# Fitting a nanobody to a greasy, acidic helix

How does a protein grip a surface that is both oily and charged? Hydrophobic side chains favor burial, while the carboxylates beside them give up water reluctantly unless offered polar partners. That is the problem posed by a helix and its neighboring loops on our target, an endonuclease domain-containing protein from Alphaproteobacteria.

Here is the target: MKFERPPLATRRARAMRRDATDAEKRLWLLLRDRRLGGAKFRRQAPVGPYIADFVCLRRKLIVEADGGQHADTRYDAARDRWLAEEGYAVVRYSNIDILKNPDGVLMDLFERLQPPDN

And here is the starting nanobody: EVQLVESGGGLVQPGGSLRLSCAASGFPFSSSKSSWVRQAPGKGLEWIGRINGGGTITYNPSLKSLVTISRDNSKNTLYLQMNSLRAEDTATYYCARLDDRSSPLLGVGWIWGQGTTVTVSS

Co-folded model of the target and the binder:
């Protein structure tokens, strides 16, 4: 018996929404309610054919918790290339950094939202 | 071993001026990017400005007329001069620096001091 699988992006979006980790919850606490200089982040949001853990659309910044598992290198490379071509920067923090060094993660994110050096 | 210590906070009258210091140990400020940030009670973070290793300074446009960042490499100290202070400038002020040794493997490179509190009140 064969079950027709949903498109890959939809499967990943559903899994992400269902299996939020402690690190993703902690990261959301850093990002929510415009806490980083008024930047609005959206959780589990579509960006083209892909789903972002967190995205600030105005700044084209995607932030993700990374458990360190190498699930699909070709999918991730294609996704990162597509996002870069659309002007998005993707920043990933390990679960260990998020849970054990939230102050460092917070500052790193905050600096990425600031104007570049002239 | 790397440490940042802010000082110079306190009570100041509206319209007054204050200079904050951030003394660094374990690394030279001239080798890294550093920033001043603040957080008012119950509010989110607000970026004040940055000085890179080469000395280029970039300010938050909303605060540029009120603040001046400087660095004294001989004392390994970063400064924040604030003028024409208002009640809304009441906050804890932090310095932070990028530590390349925190490495891309960990994904974060910034360290912070403990902060110094400024209260602007009559």
């Amino acid at each position: 018996m064969k079950f027709e699988r949903p498109p890959l992006a939809t499967r990943r979006a559903r899994a992400m929404r269902r299996d939020a980790t402690d690190a993703e919850k902690r990261l959301w606490l850093l990002l929510r309610d415009r806490r980083l200089g008024g930047a609005k982040f959206r959780r589990q949001a579509p960006v083209g054919p892909y789903i972002a853990d967190f995205v600030c659309l105005r700044r084209k910044l995607i932030v993700e918790a990374d458990g360190g598992q190498h699930a699909d290198t070709r999918y991730d490379a294609a996704r990162d290339r597509w996002l870069a071509e659309e002007g998005y920067a993707v920043v990933r923090y390990s679960n260990i950094d998020i849970l054990k060094n939230p102050d460092g993660v917070l500052m790193d994110l905050f600096e990425r939202l600031q104007p570049p050096d002239n | 071993e790397v440490q940042l210590v802010e000082s110079g906070g306190g009570l100041v009258q509206p319209g007054g001026s204050l200079r904050l210091s951030c003394a660094a140990s374990g690394f030279p400020f001239s080798s890294s990017k550093s920033s001043w940030v603040r957080q008012a009670p119950g509010k989110g973070l607000e970026w004040i400005g940055r000085i890179n290793g080469g000395g280029t300074i970039t300010y938050n446009p909303s605060l540029k007329s009120l603040v001046t960042i400087s660095r004294d490499n001989s004392k390994n100290t970063l400064y924040l001069q604030m003028n024409s202070l208002r009640a809304e400038d009441t906050a804890t002020y932090y310095c932070a620096r990028l530590d390349d040794r925190s490495s891309p493997l960990l994904g974060v490179g910034w360290i912070w001091g403990q902060g110094t509190t400024v209260t602007v009140s009559s």

Numbering runs sequentially along each chain, without an antibody scheme. Every structure and binding outcome here is a computed prediction, not a measurement.

At the start, the binder's Val37, Leu45, Trp47, Ala96, Trp110 and Trp112 cover a patch around target Leu106, Met107 and Phe110. The binder's Ser35, Arg50 and Asn52 meet an acidic region formed by target Glu111 and Asp117. Each variant is built on the best design so far, which I call the template.

## 1. S35G

The predicted effect of S35G is a large drop in target engagement relative to the template. In the binder's CDR1, Ser35 hydrogen-bonds to target Glu111. With glycine, the model cannot place the binder reliably. Losing the hydroxyl probably deprives the carboxylate of a partner, and glycine may also loosen the backbone. Ser35 stays.

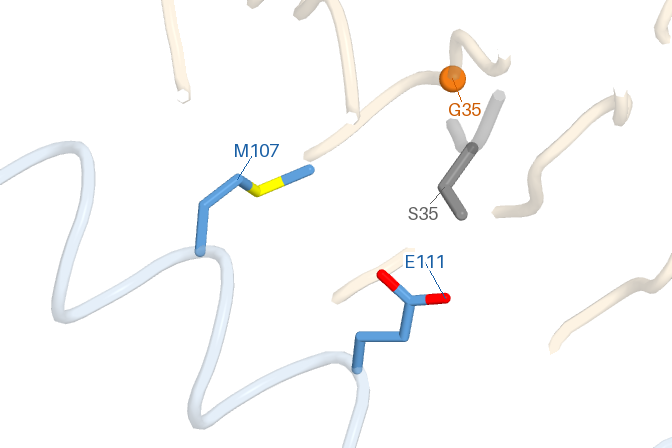
S35G beside target Met107 and Glu111, with the old side chain in gray, the new residue in orange and the target's residues in blue. In every panel, a dashed line is a polar contact in that particular model; the text counts only contacts that most of the models share.

## 2. S31T

Next is S31T, and the result is a tighter predicted binder than the template. Neither serine nor threonine at this CDR1 position keeps contact with the target. Elsewhere, binder Leu45 gains a backbone hydrogen bond with target Gly37 and binder Thr58 bonds to target Asp117, while binder Trp110 loses its hydrogen bond to target Asp108. The added methyl group seems to act indirectly. This variant becomes the template.

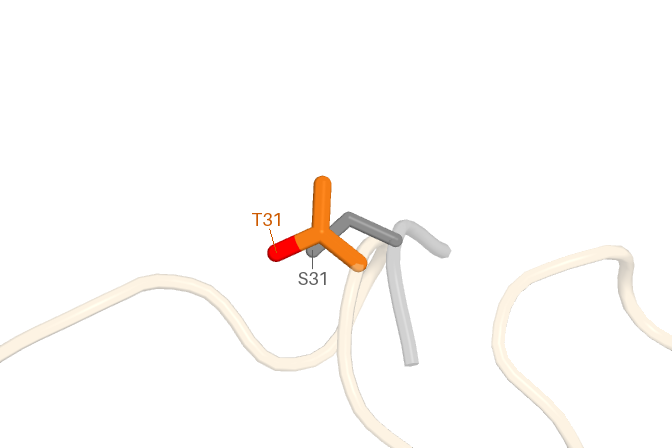
S31T, with no target residue near enough to draw.

## 3. S102R+P104E

If I had to sum up the prediction for S102R+P104E in a word, it would be better. These CDR3 swaps add opposite charges and remove a rigid proline, but neither position holds on to the target before or after. The contacts do not explain the gain, and I cannot credit either swap alone. Both are carried forward.

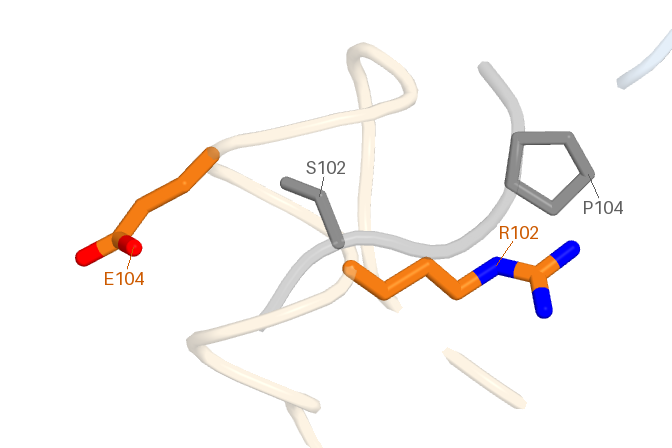
S102R+P104E, with the old binder laid onto the new pose and no target residue within drawing range.

## 4. A96M

In the A96M variant, the modelled association is weaker than in the template. Binder Ala96, at the base of CDR3, rests against target Met107, and methionine does too. However, binder Leu45 trades target Leu106 for Met107 and loses its backbone hydrogen bonds with target Arg35 and Gly37. I infer that the extra bulk shifts how the framework sits. Alanine stays.

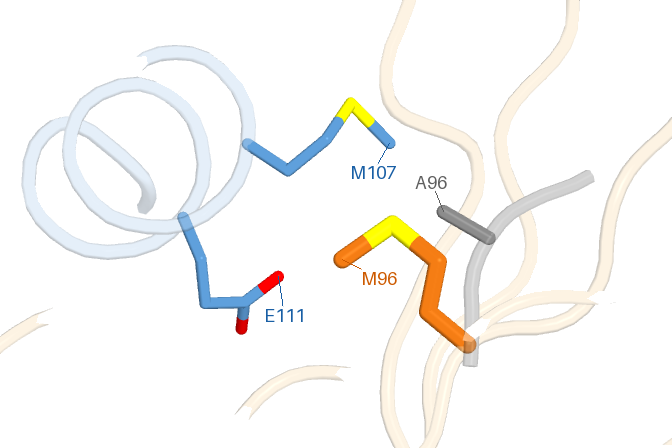
A96M beside target Met107 and Glu111.

## 5. S35E+R50T

S35E+R50T is predicted to weaken binding greatly. In the template, binder Ser35 bonds to target Glu111, while Arg50 in CDR2 forms salt bridges with target Glu111 and Asp117 and a hydrogen bond to the backbone of target Pro115. The variant finds no dependable docking arrangement. Adding an acid and removing a base plausibly creates repulsion here, though the swaps' shares cannot be separated. Neither is kept.

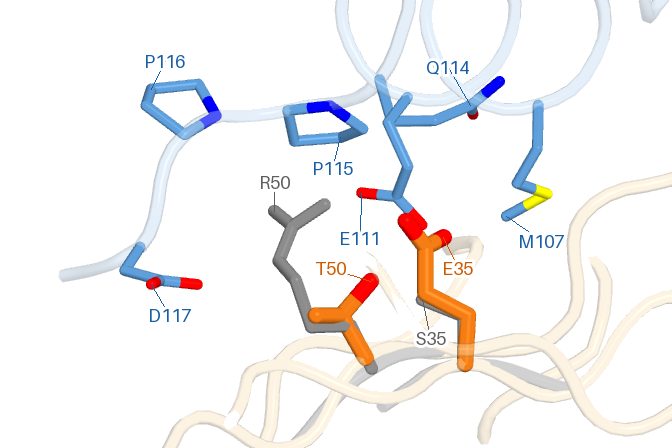
S35E+R50T laid onto the earlier design's pose, near target residues including Glu111, Pro115 and Asp117.

## 6. F29D+L106T

F29D+L106T in the binder strengthens predicted binding. Position 29 in CDR1 has no lasting target contact with either side chain, and position 106 in CDR3 only grazes target Asp97 in both forms. Binder Val108 even loses a backbone hydrogen bond to target Asn101. Both swaps replace greasy groups with polar ones, but the contacts leave the gain unexplained. The pair enters the template.

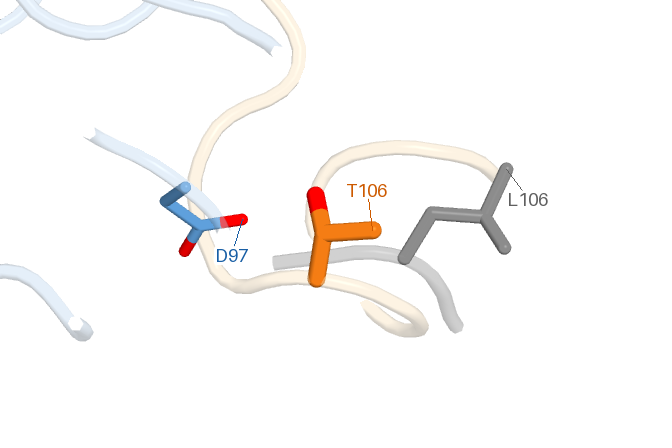
The L106T swap beside target Asp97.

## 7. R102P

The computed effect of R102P is to leave engagement comparable to the template's. Neither residue at this CDR3 position settles against the target. Further along the loop, binder Gly107 and Val108 gain backbone hydrogen bonds to target Asp97 and Asn101, respectively, and the valine's packing moves from target Asp97 to Asp108. Extra hydrogen bonds need not bring a net benefit. The template keeps Arg102.

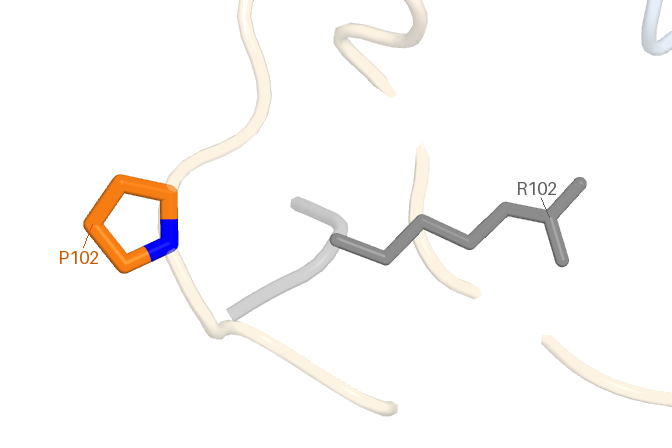
R102P, with the old binder superposed on the new pose and no target residue close enough to show.

## 8. R50E

Now it is R50E under evaluation, and the result is a far looser predicted binder than the template. Binder Arg50 pairs with target Glu111 and Asp117, whereas glutamate puts a negative charge beside that same Glu111. Binder Asn52 and Thr58 also lose their hold on target Asp117. Repulsion probably compounds the loss of the salt bridges and unsettles the neighboring bonds. The swap is dropped.

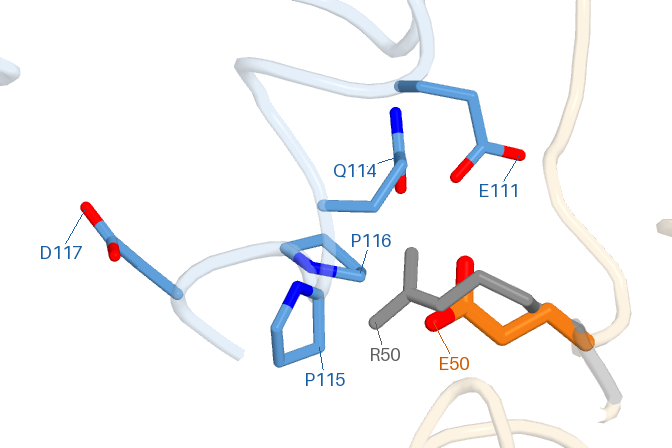
R50E with target Glu111 and the stretch from Gln114 to Asp117.

## 9. T31S+N52S

In a word, the prediction for T31S+N52S is neutral. Binder position 31 returns to serine, still without a stable target contact. In CDR2, Asn52 hydrogen-bonds to and lies against target Asp117, which the shorter serine scarcely reaches. That contact appears dispensable, and undoing the earlier S31T carries no evident cost here, although the paired swaps could mask each other. The template is unchanged.

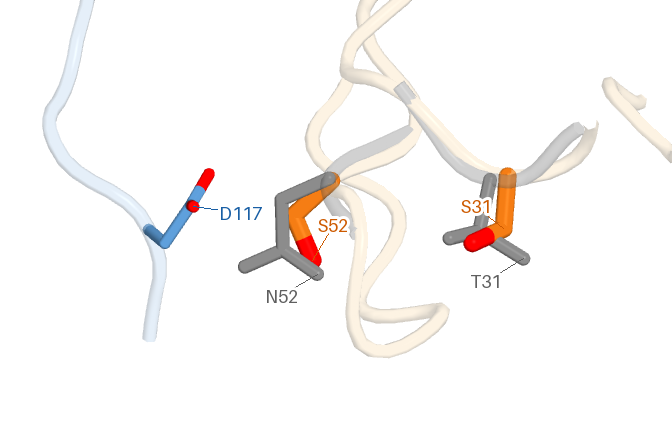
T31S+N52S, shown with target Asp117.

## 10. R102T+T106K

In the R102T+T106K variant, binding is expected to be about as strong as in the template. Binder position 102 remains unengaged, and lysine at 106 gives up threonine's glancing touch on target Asp97. Binder Val108 regains its backbone bond to target Asn101. Placing a lysine near an acid does not guarantee a salt bridge. Neither swap is retained.

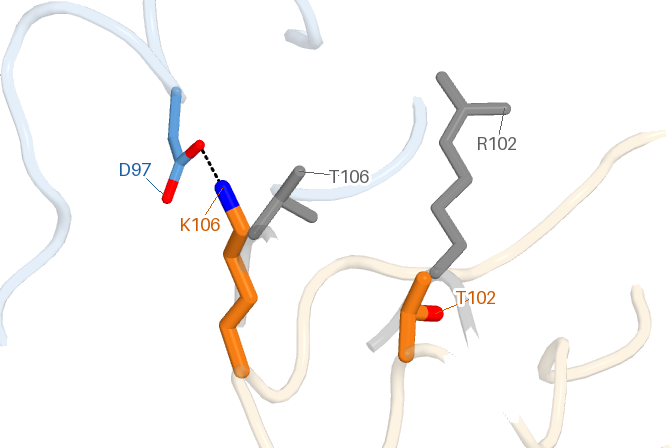
R102T+T106K and target Asp97, with the old binder laid onto the new pose.

## 11. T58K+A96L

T58K+A96L weakens predicted binding. In CDR2, Lys58 replaces threonine's hydrogen bond to target Asp117 with packing against that residue and target Pro115. Binder Leu96 reaches target Glu111 as well as Met107, and binder Lys33 gains a salt bridge to target Asp117.

Target Met107 also picks up binder Leu45 and Tyr94 but loses binder Val37, and Leu45's backbone bonds to target Arg35 and Gly37 disappear. Those bonds also vanish with A96M, suggesting crowding at position 96, though T58K may contribute. Both swaps are discarded.

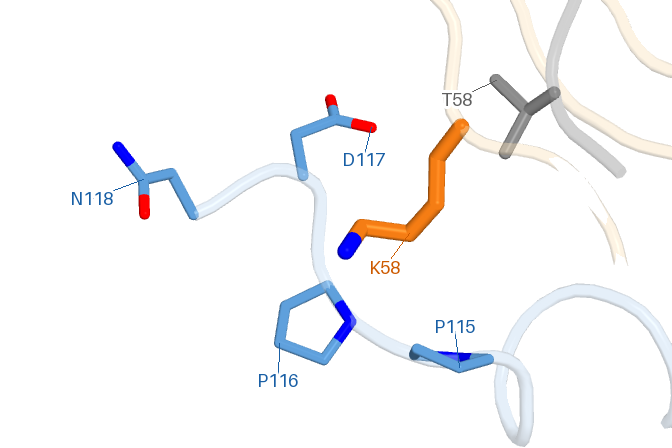
The T58K swap beside target Pro115, Pro116, Asp117 and Asn118.

## 12. R50L

R50L in the binder sharply weakens computed binding. Leucine cannot reproduce arginine's salt bridges to target Glu111 and Asp117 or its bond to the backbone of target Pro115, and no trustworthy bound structure emerges. Because leucine is uncharged, this suggests that losing arginine's polar interactions is costly even without added repulsion. Arg50 stays.

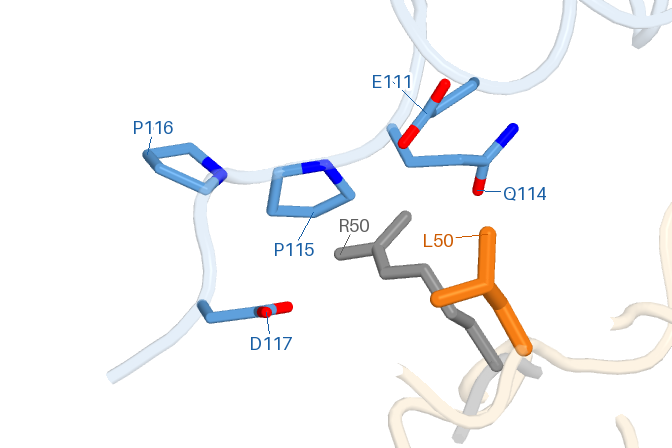
R50L with target Glu111 and residues Gln114 through Asp117.

## 13. R102Y+W110G

The modelled effect of R102Y+W110G is greatly reduced engagement relative to the template. In CDR3, Trp110 spreads its ring over target Met107, Asp108 and Glu111, and glycine keeps none of that contact. Binder Leu98 now touches target Glu111, but binder Trp112 loses its bond to the backbone of target Asp103.

Binder position 102 remains without a partner, so the missing ring is the likelier cause, although no variant isolates it. The template stands.

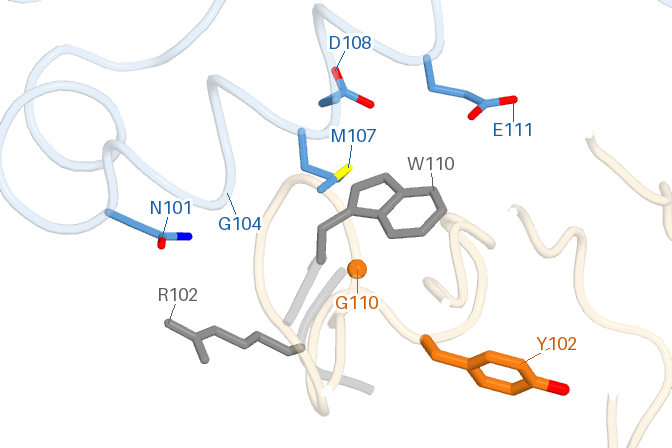
R102Y+W110G with target residues including Met107, Asp108 and Glu111.

## 14. R50K

Here it is R50K being evaluated, and the result is a much looser predicted binder than the template. Lysine preserves the salt bridges to target Glu111 and Asp117 and the bond to the backbone of target Pro115. Yet binder Trp47 loses its hydrogen bond to target Glu111, while target Asp117 loses packing from binder Asn52 and a bond from binder Thr58.

Binder Val108's regained bond to target Asn101 does not make up the difference. I infer that arginine's broad, flat guanidinium organizes its neighbors in a way that charge alone cannot. Arginine is retained.

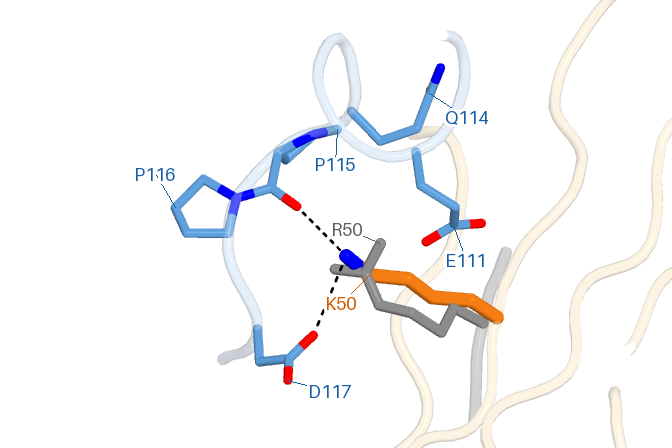
R50K among target residues including Glu111, Pro115 and Asp117.

## 15. V108Y

My one-word summary of the prediction for V108Y is neutral. In CDR3, Val108 nestles against target Tyr93, Asp97, Gly104 and Val105, whereas tyrosine only brushes target Asp108. The contacts do not explain why losing this packing costs so little, but the patch may contribute less than its appearance suggests. The template keeps valine.

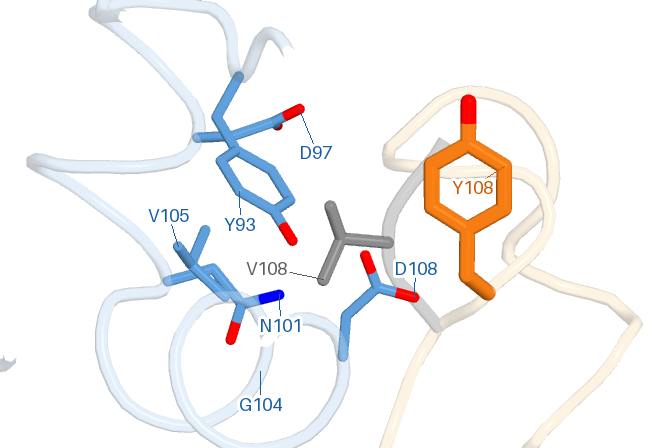
V108Y with target Tyr93, Asp97, Asn101, Gly104, Val105 and Asp108.

## 16. N52P

In the N52P variant, the predicted hold on the target is weaker than in the template. Proline loses asparagine's hydrogen bond to target Asp117 and hardly touches it. Binder Thr58 also loses its bond to that aspartate, although binder Lys33 gains a salt bridge there. Since the Ser52 variant tolerates similarly faint contact, proline's constraint on the CDR2 backbone is a plausible cause. Asn52 stays.

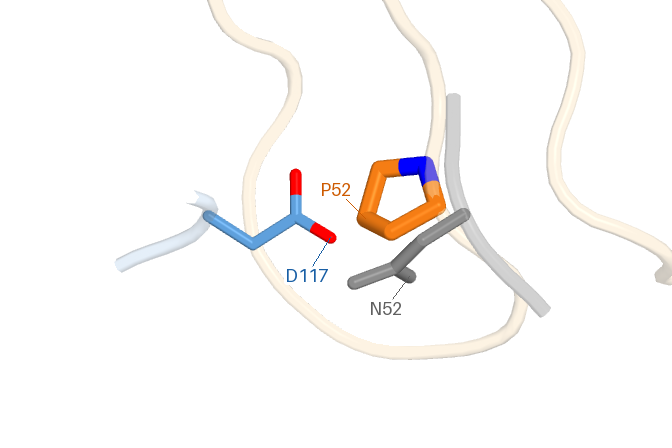
N52P beside target Asp117.

## The resulting design and what this target favors

The best design overall comes from variant 6 and carries F29D+S31T+S102R+P104E+L106T. It is predicted to bind far better than the starting nanobody, with a confidently modelled interface.

Its sequence is: EVQLVESGGGLVQPGGSLRLSCAASGFPDSTSKSSWVRQAPGKGLEWIGRINGGGTITYNPSLKSLVTISRDNSKNTLYLQMNSLRAEDTATYYCARLDDRRSELTGVGWIWGQGTTVTVSS

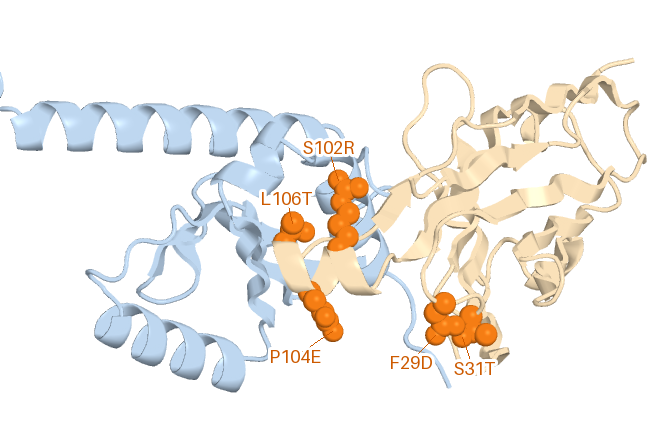
The whole final complex, with the target in pale blue, the binder in pale orange and side chains that differ from the start as orange spheres.

The predictions favor a preserved core with changes around its edges. All the retained swaps lie at positions with little or no target contact, so their benefit appears indirect.

For the target's Glu111 and Asp117, the models favor a small hydroxyl at binder position 35 and specifically arginine at 50, supported by Trp47, Asn52 and Thr58. For the target's Leu106, Met107 and Phe110, they favor a hydrophobic binder face of Val37, Leu45, Trp47, Trp110 and Trp112, though the framework residues are judged from contacts alone. A small residue at binder position 96 seems to let Leu45 keep its backbone bonds, while positions 102, 106 and 108 appear more permissive.

In the binder, the predictions argue against glycine at 35, proline at 52, added bulk at 96 and probably removal of the ring at 110. Most consistently, they argue against replacing Arg50, even with a lysine of the same charge.